The target is a YlxR domain-containing protein from an unclassified Arthrobacter.

Target sequence: MAAQDSSAHAELTLPNPAVRTCIGCRKATARDQLIRLVRSTNGTGETVALVDVQARMPGRGAWLHPGLECWRLAIKRRAIGRALPGVTNVHAVELFAEEGLPTQA

Starting nanobody, numbered sequentially along its chain: QVQLQESGGGLVQPGGSLRLSCAASGLTRGINIMSWYRQAPGKERELVATTYLTSPATQYADSVKGRFTISRDNAKNTVSLQMNSLKPEDTAVYYCNLLNVRNGIVEEYWGQGTQVTVSS

Modelled complex:
Amino acid sequence: MAAQDSSAHAELTLPNPAVRTCIGCRKATARDQLIRLVRSTNGTGETVALVDVQARMPGRGAWLHPGLECWRLAIKRRAIGRALPGVTNVHAVELFAEEGLPTQA
Amino acid sequence: QVQLQESGGGLVQPGGSLRLSCAASGLTRGINIMSWYRQAPGKERELVATTYLTSPATQYADSVKGRFTISRDNAKNTVSLQMNSLKPEDTAVYYCNLLNVRNGIVEEYWGQGTQVTVSS
Repeated sequence: MAAQDSSAHAELTLPNPAVRTCIGCRKATARDQLIRLVRSTNGTGETVALVDVQARMPGRGAWLHPGLECWRLAIKRRAIGRALPGVTNVHAVELFAEEGLPTQA
Repeated sequence: QVQLQESGGGLVQPGGSLRLSCAASGLTRGINIMSWYRQAPGKERELVATTYLTSPATQYADSVKGRFTISRDNAKNTVSLQMNSLKPEDTAVYYCNLLNVRNGIVEEYWGQGTQVTVSS
């Protein structure tokens, strides 16, 4: 494919996105096919996980396929806290799993 | 129809404070995430602060941590940005941004922007 042929491309194409491991299913996947989670704090000082929809928030990221099965696995197995140390509250991630993910997959 | 209206920009001396507000109307169901971005002349628009409307969780750009505070007024679907200890490098047009996410569909909305100028 022409993505690596920089001399022929009318629009300059940068290198492909890095690969990340989904913390639900543990499969390596192109980063642009995954949803990013980041660590944050809430108003009471609790460390929380947030969904970084556009992958623009600063800090360490954890990554999930945009499918409910991977999100359920990550929550059930507490994989978010392992990937984002200090997170004790995943309510924002649970809400996103209920409303933000595609319903057909 | 989702609409965002910013207010509160202006001219202030270094070390001063301003409070920006963004009122959202026409919000739909789903996950609603509100952010402030800023764009200085000749620079790319950059994320300043983010909050979820359904959660008090916040994120800040490193350059504004400790000086800026994002807050919500749940009753009015309004997000504010308290900007303290302002510096000339904070001079920019500040934009309110909303992401609505539902069933894998992301819709993004922008306000018109409000100018903040920090100058002696």

All structures and outcomes here are computed predictions of the binding interface, not measurements.

## Mutant 1

How does N32Y+N100D, in CDR1 and CDR3, compare with the starting nanobody, the first parent sequence?

Prediction: The modelled interaction gets much weaker, and both substitutions are dropped. Neither position holds a steady target contact before or after, but binder I31 loses target L95, and binder N103 loses target T103. The substitutions may act indirectly, by reshaping the loops.

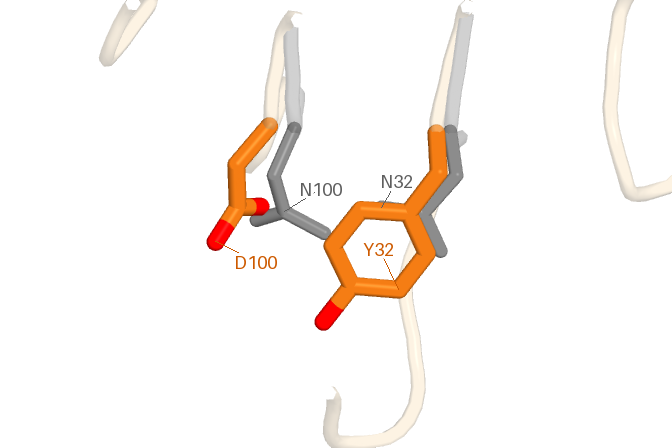
N32Y+N100D, with no target residue near enough to draw; in close-ups, old side chains are gray, new ones orange and target residues blue. Throughout, dashed lines are the polar contacts of just the one model drawn; some don't hold up in repeat predictions, and the text doesn't count them.

## Mutant 2

What does P56F+E108D, in CDR2 and CDR3, do?

Prediction: Predicted binding is weaker, so the parent sequence stays. F56, like the proline, only grazes target N42 and G43. Binder E108 hydrogen-bonds to target Q54, whereas D108, one carbon shorter, hardly reaches it. That lost bond is a plausible cause, though the phenylalanine may contribute.

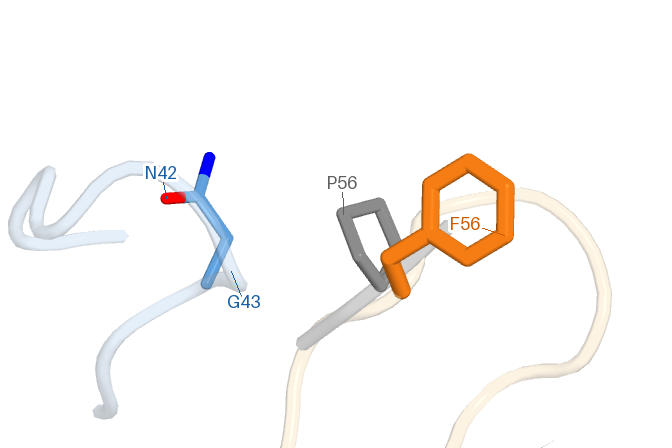
P56F beside target N42 and G43.

## Mutant 3

How does T50R+V101S, in CDR2 and CDR3, fare?

Prediction: It comes out far behind in the prediction and is discarded, with no reliable bound arrangement. In the parent sequence, T50 rests against target M57, and V101 against target V53, F96 and G100. A long, charged arginine and a small, polar serine both seem poor matches for these largely nonpolar surfaces.

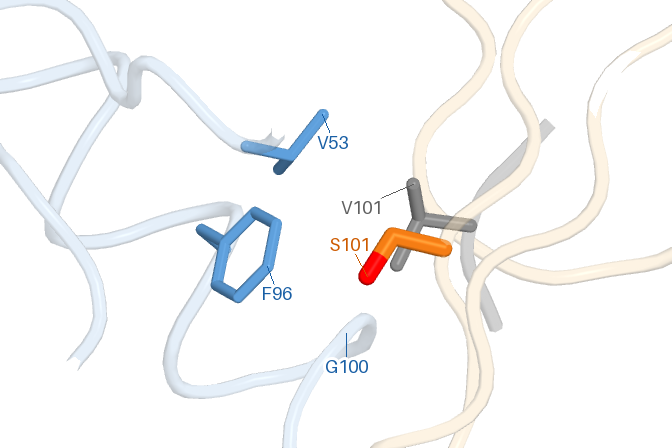
V101S with target V53, F96 and G100.

## Mutant 4

What follows from I31F+R102G, in CDR1 and CDR3?

Prediction: The modelled interaction gets much weaker, and neither substitution is kept. The mutant cannot be placed on the target with confidence. Binder I31 normally nestles against L95, F96 and E99 of a target helix, where a rigid ring may fit badly. Binder R102 only brushes target E99 and G100, but glycine could loosen CDR3.

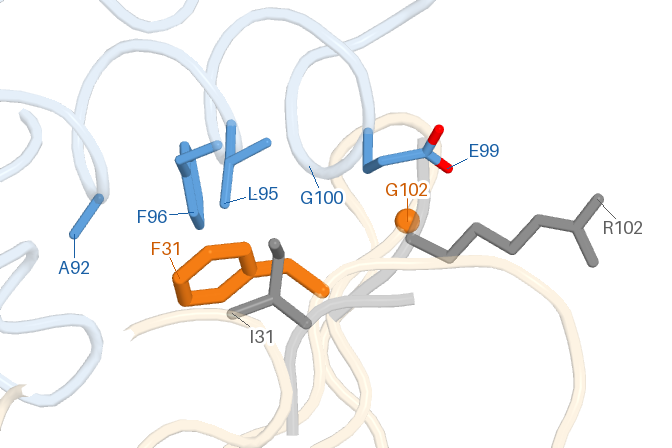
I31F+R102G with target A92, L95, F96, E99 and G100.

## Mutant 5

Where does G30K+R102N, in CDR1 and CDR3, leave the design?

Prediction: It falls behind the parent sequence in the prediction and is set aside. K30 skims target E99 as the glycine does, forming no salt bridge despite its charge. N102 gives up the arginine's faint contact with target E99 and G100, and binder V101 loses target V53, suggesting a small shift in CDR3.

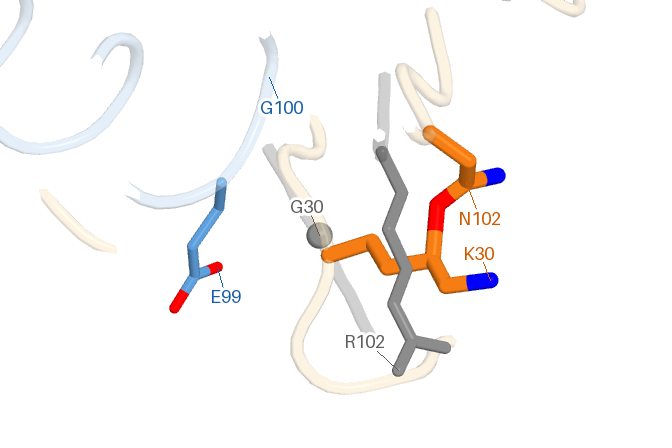
G30K+R102N near target E99 and G100.

## Mutant 6

What is the effect of N103S alone, in CDR3?

Prediction: Predicted binding is about the same, and the parent sequence is retained. Serine preserves the backbone-to-backbone hydrogen bond with target E99. Packing on target T103 disappears, as does that of binder I31 on target L95, so these contacts seem dispensable here.

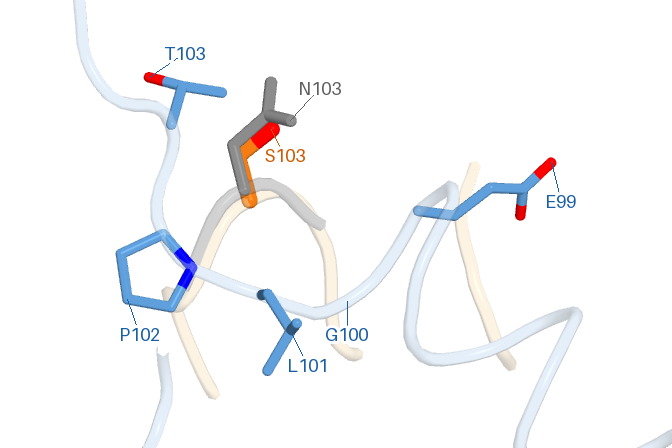
N103S beside target E99 through T103.

## Mutant 7

How does the interface respond to T58D+E108W, in CDR2 and CDR3?

Prediction: The modelled interaction gets much weaker, and the pair is dropped. D58 keeps a backbone hydrogen bond to target S40 but loses the backbone pairing with target T41. W108 leans on target Q54 instead of hydrogen-bonding to it. Binder Y37 gains a bond to Q54, while binder N103 loses target T103. Either substitution's lost hydrogen bond could matter.

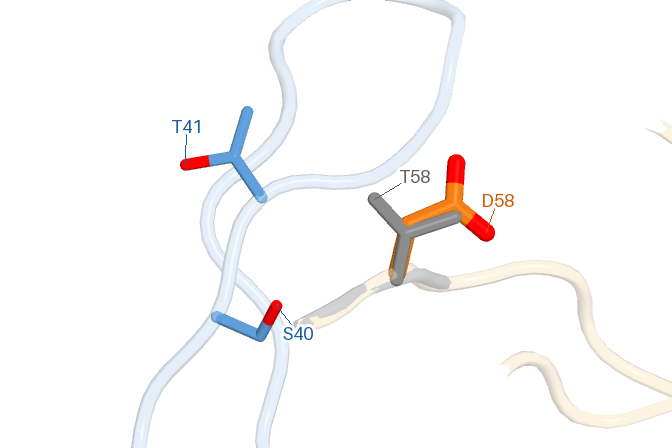
T58D with target S40 and T41.

## Mutant 8

What happens with Q59L, in CDR2?

Prediction: Predicted binding is stronger, and this mutant becomes the parent sequence. Glutamine hydrogen-bonds to the backbone of target R39 and packs against target S40 and M57. Leucine gives up the bond, keeps the packing and also reaches target L50. Covering the nonpolar patch around L50 and M57 appears to be worth more than the polar contact.

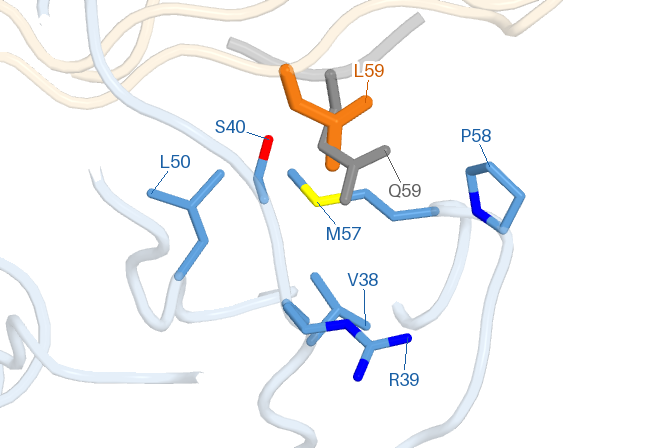
Q59L among target V38, R39, S40, L50, M57 and P58.

## Mutant 9

How does L59W+L99N, in CDR2 and CDR3, compare?

Prediction: It comes out roughly level in the prediction and is not adopted. W59 stays on target S40 and M57, trading L50 for P58. N99 still packs on target V53 and now hydrogen-bonds to target Q54, while binder E108 loses its own bond there. Binder I33 gains target V53, binder V106 loses it, and binder T50 leaves target M57. Gains and losses may cancel.

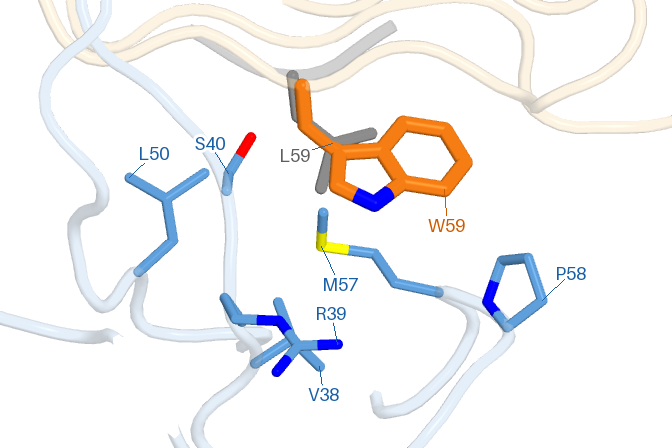
L59W among target V38, R39, S40, L50, M57 and P58.

## Mutant 10

What does G30S+E108D, in CDR1 and CDR3, bring?

Prediction: The modelled interaction gets weaker, leaving the parent sequence in place. S30 loses a marginal contact with target E99. In this parent, E108 both hydrogen-bonds to target Q54 and forms a salt bridge with target R56; D108 manages only the hydrogen bond. As in mutant 2, aspartate seems short of reach, although neither mutant tests it alone.

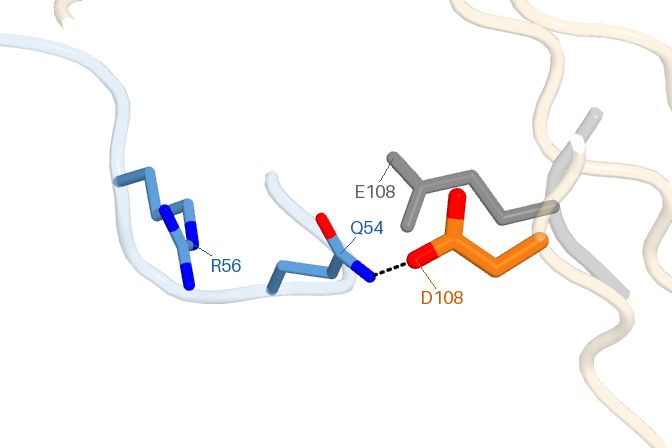
E108D with target Q54 and R56.

## Mutant 11

What comes of P56D+V106I, in CDR2 and CDR3?

Prediction: Predicted binding is essentially unchanged, and neither substitution is carried forward. D56 settles against target N42, which proline only grazes. I106 sits on target V53 as valine does, consistent with a conservative exchange between branched, nonpolar side chains.

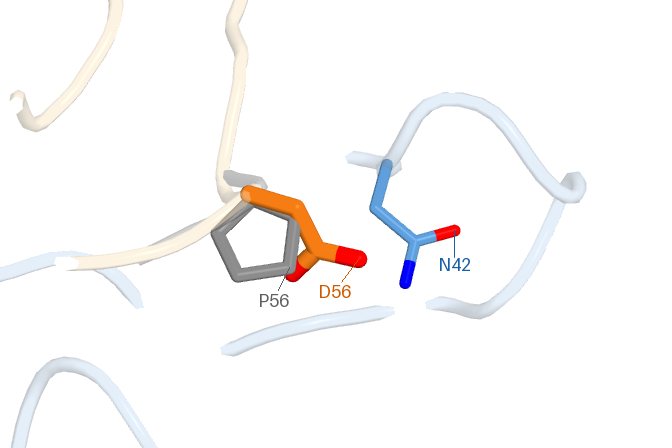
P56D beside target N42.

## Mutant 12

How does Y52K+N103Y, in CDR2 and CDR3, perform?

Prediction: This pair lands far behind in the prediction and is discarded; no dependable bound structure emerges. Binder Y52 normally packs on target L50 and A92 and hydrogen-bonds to the backbone of target V51. Lysine would bring a charge to that nonpolar surface. Tyrosine at 103 might also crowd the area where asparagine meets target E99 and T103.

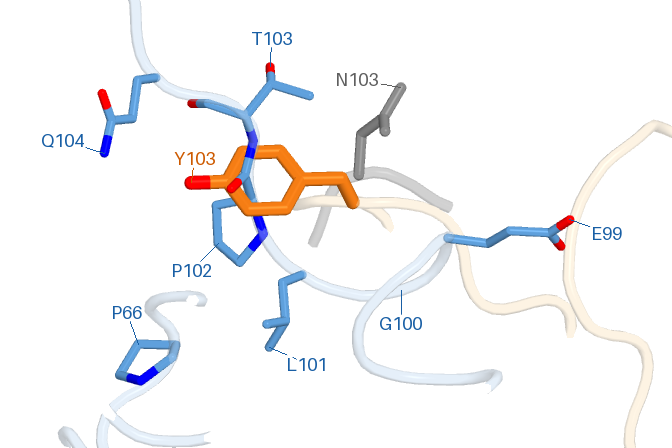
N103Y overlaid on the parent's pose, with target P66 and E99 through Q104.

## Mutant 13

What is the result of S55P+N103R, in CDR2 and CDR3?

Prediction: The modelled interaction gets stronger, making this the new parent sequence. Serine scarcely meets target A92, whereas P55 lies against H91, A92 and L95 of the target helix. R103 keeps the backbone bond to target E99 but loses target T103, and binder L59 loses target L50. The new packing points to proline, whose ring may also stiffen CDR2, but its effect is not isolated.

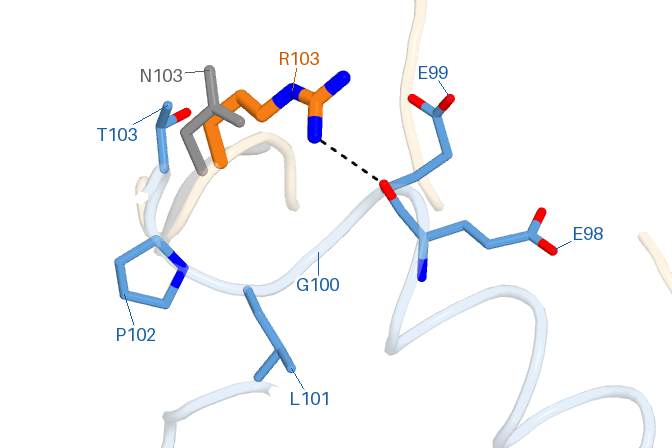
N103R beside target E98 through T103.

## Mutant 14

What does I31Y+P56V, in CDR1 and CDR2, do to the design?

Prediction: Predicted binding is much weaker, and both are dropped. Y31 keeps target F96, loses E99, gains L95 and hydrogen-bonds to the backbone of target A92. V56 remains at the fringe of target N42 and G43. Binder T54 gains target L95, but binder Y52, P55 and T58 lose target A92, L95 and the T41 backbone bond, respectively. The larger ring, the lost proline or both may displace CDR2.

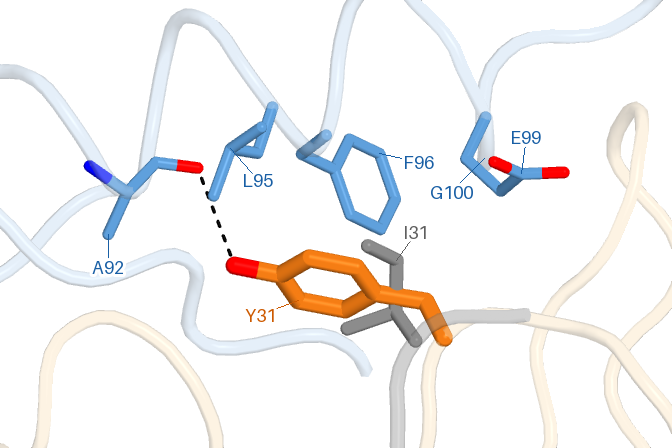
I31Y with target A92, L95, F96, E99 and G100.

## Mutant 15

How does G104Y, in CDR3, fare on its own?

Prediction: It comes out behind in the prediction, so glycine stays. Tyrosine preserves the backbone bond with target G100 and adds packing on target I35, L101 and P102, while binder L99 loses target V53. These contacts do not clearly explain the result; the loop may need a backbone shape that glycine adopts more easily.

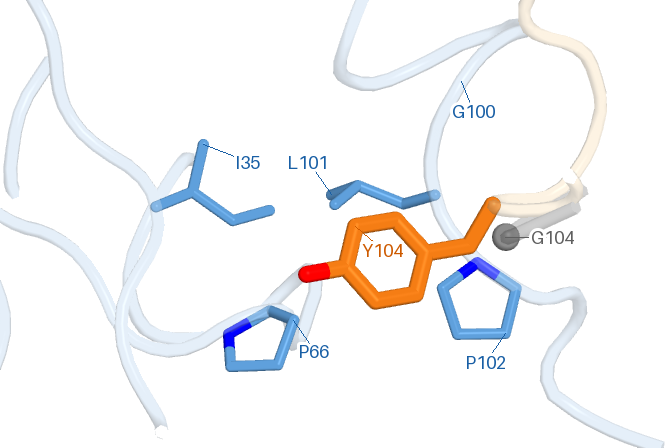
G104Y with target I35, P66, G100, L101 and P102.

## Mutant 16

What happens when CDR3 carries L99N+V106I?

Prediction: The modelled interaction holds about steady, and the parent sequence stands. N99 keeps target V53 and hydrogen-bonds to target Q54, again with the loss of binder E108's bond. I106 only skims those target residues, while binder I33 picks up V53. As in mutant 9, contacts seem to be redistributed without net benefit.

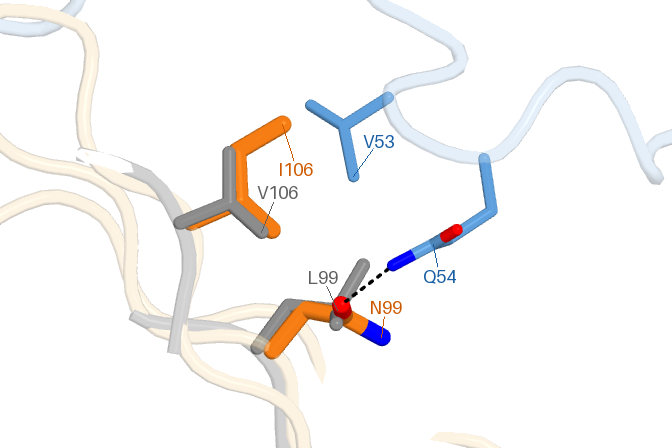
L99N+V106I with target V53 and Q54.

## Mutant 17

How does Y52P+P56D, both in CDR2, compare?

Prediction: It comes out ahead in the prediction and becomes the parent sequence. P52 keeps target L50 but gives up A92 and the bond to V51. D56 packs on target N42 and hydrogen-bonds to the backbone of target G43. Binder L59 gains target V38 and L50, while binder A57 loses its packing on L50 and binder T58 its bond to target S40. Since P56D brings no gain in mutant 11, the benefit may depend on the prolines now at 52 and 55 reshaping the loop.

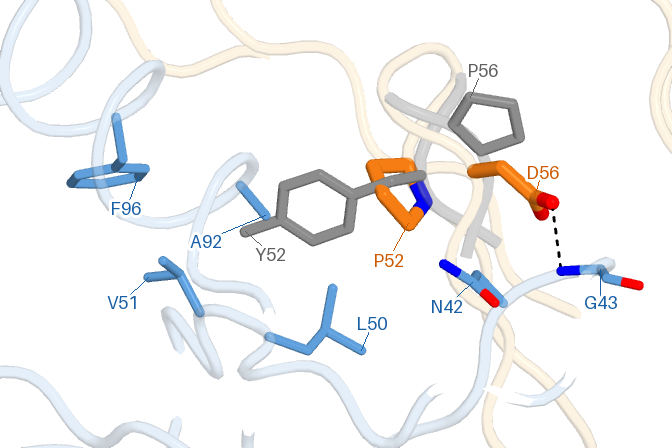
Y52P+P56D with target N42, G43, L50, V51, A92 and F96.

## Mutant 18

What is the effect of A57L, in CDR2?

Prediction: Predicted binding is much weaker, and alanine is retained. Alanine lightly borders target S40, T41, N42, V48 and L50; leucine presses against the last three. Binder L53 gains target A92, and binder D56 and T58 gain backbone bonds to target G43 and S40. However, binder P55 loses target H91 and A92, and binder I31 loses target L95. The extra bulk probably levers these residues off the helix.

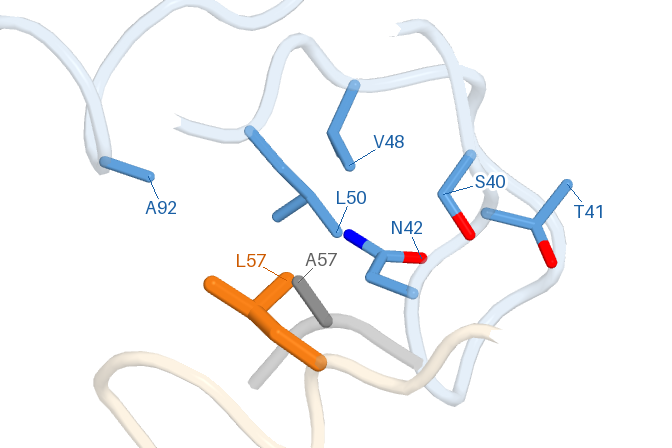
A57L among target S40, T41, N42, V48, L50 and A92.

## Mutant 19

What follows from L59R+R103Y, in CDR2 and CDR3?

Prediction: The modelled interaction gets much weaker, with no trustworthy placement on the target, and the pair is dropped. In the parent sequence, L59 lies against target V38, S40, L50, M57 and P58, a mostly nonpolar site likely to disfavor a charge. Binder R103 bonds to target E99 through the backbone and here packs on target T103. Tyrosine at 103 also features in mutant 12, so either substitution could be responsible.

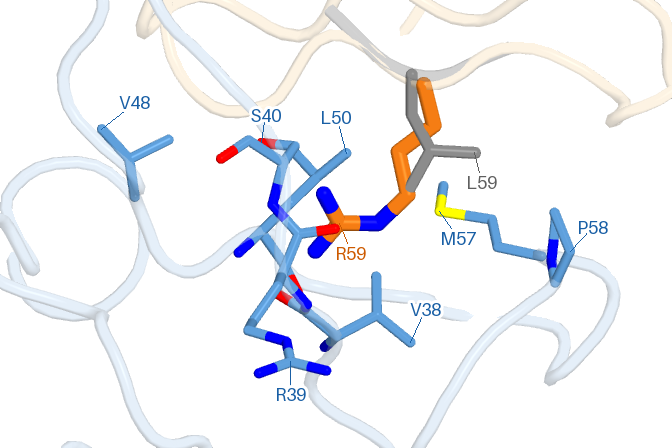
L59R overlaid on the parent's pose, with target V38, R39, S40, V48, L50, M57 and P58.

## The resulting design

The best design overall is mutant 17, carrying Y52P+S55P+P56D+Q59L+N103R. Its interface is modelled with confidence, and its predicted binding is much stronger than the starting nanobody's.

Final sequence: QVQLQESGGGLVQPGGSLRLSCAASGLTRGINIMSWYRQAPGKERELVATTPLTPDATLYADSVKGRFTISRDNAKNTVSLQMNSLKPEDTAVYYCNLLNVRRGIVEEYWGQGTQVTVSS

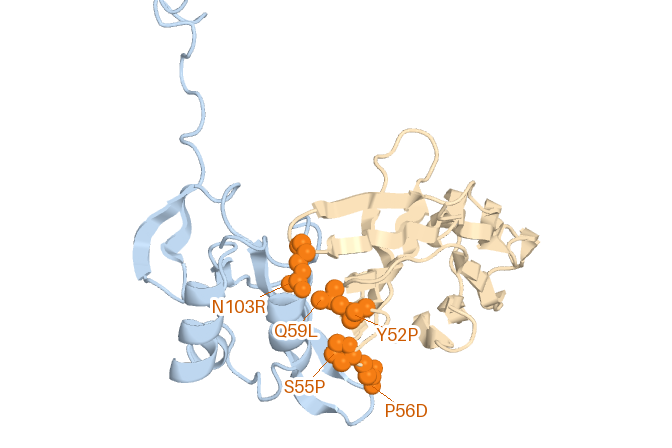
The whole final complex, with the target pale blue, the binder pale orange and side chains that differ from the start as orange spheres.

## What the target wants from a binder

The predictions favor nonpolar cover for the target's L50 and M57 patch. Leucine at binder position 59 is the only gain traced to a single substitution, and binder L47, T50 and P52 share that surface. Along the target helix, they favor compact nonpolar side chains: binder P55 on H91, A92 and L95, I31 on L95, F96 and E99, and V101 on F96 and G100. Binder L99, V101 and V106 cover target V53.

Polar contacts complete the modelled interface. Binder D56 bonds to target G43, and the backbones of binder T58, R103 and G104 pair with target T41, E99 and G100. Glutamate at binder position 108 reaches both Q54 and R56 of the target, with binder Y37 also bonding to R56. Asparagine at 99, serine at 103 and isoleucine at 106 appear tolerated.

The predictions argue most directly against added bulk at binder A57 and G104, even when it creates contacts. Paired substitutions suggest, less firmly, avoiding aromatic rings at 31 and 103, positive charges at 50, 52 and 59, serine at 101, aspartate at 58 or 108, and tryptophan at 108. Binder N32, N100 and R102 make little or no contact, yet the mutants that change them fall behind in the prediction, so they too are best left alone.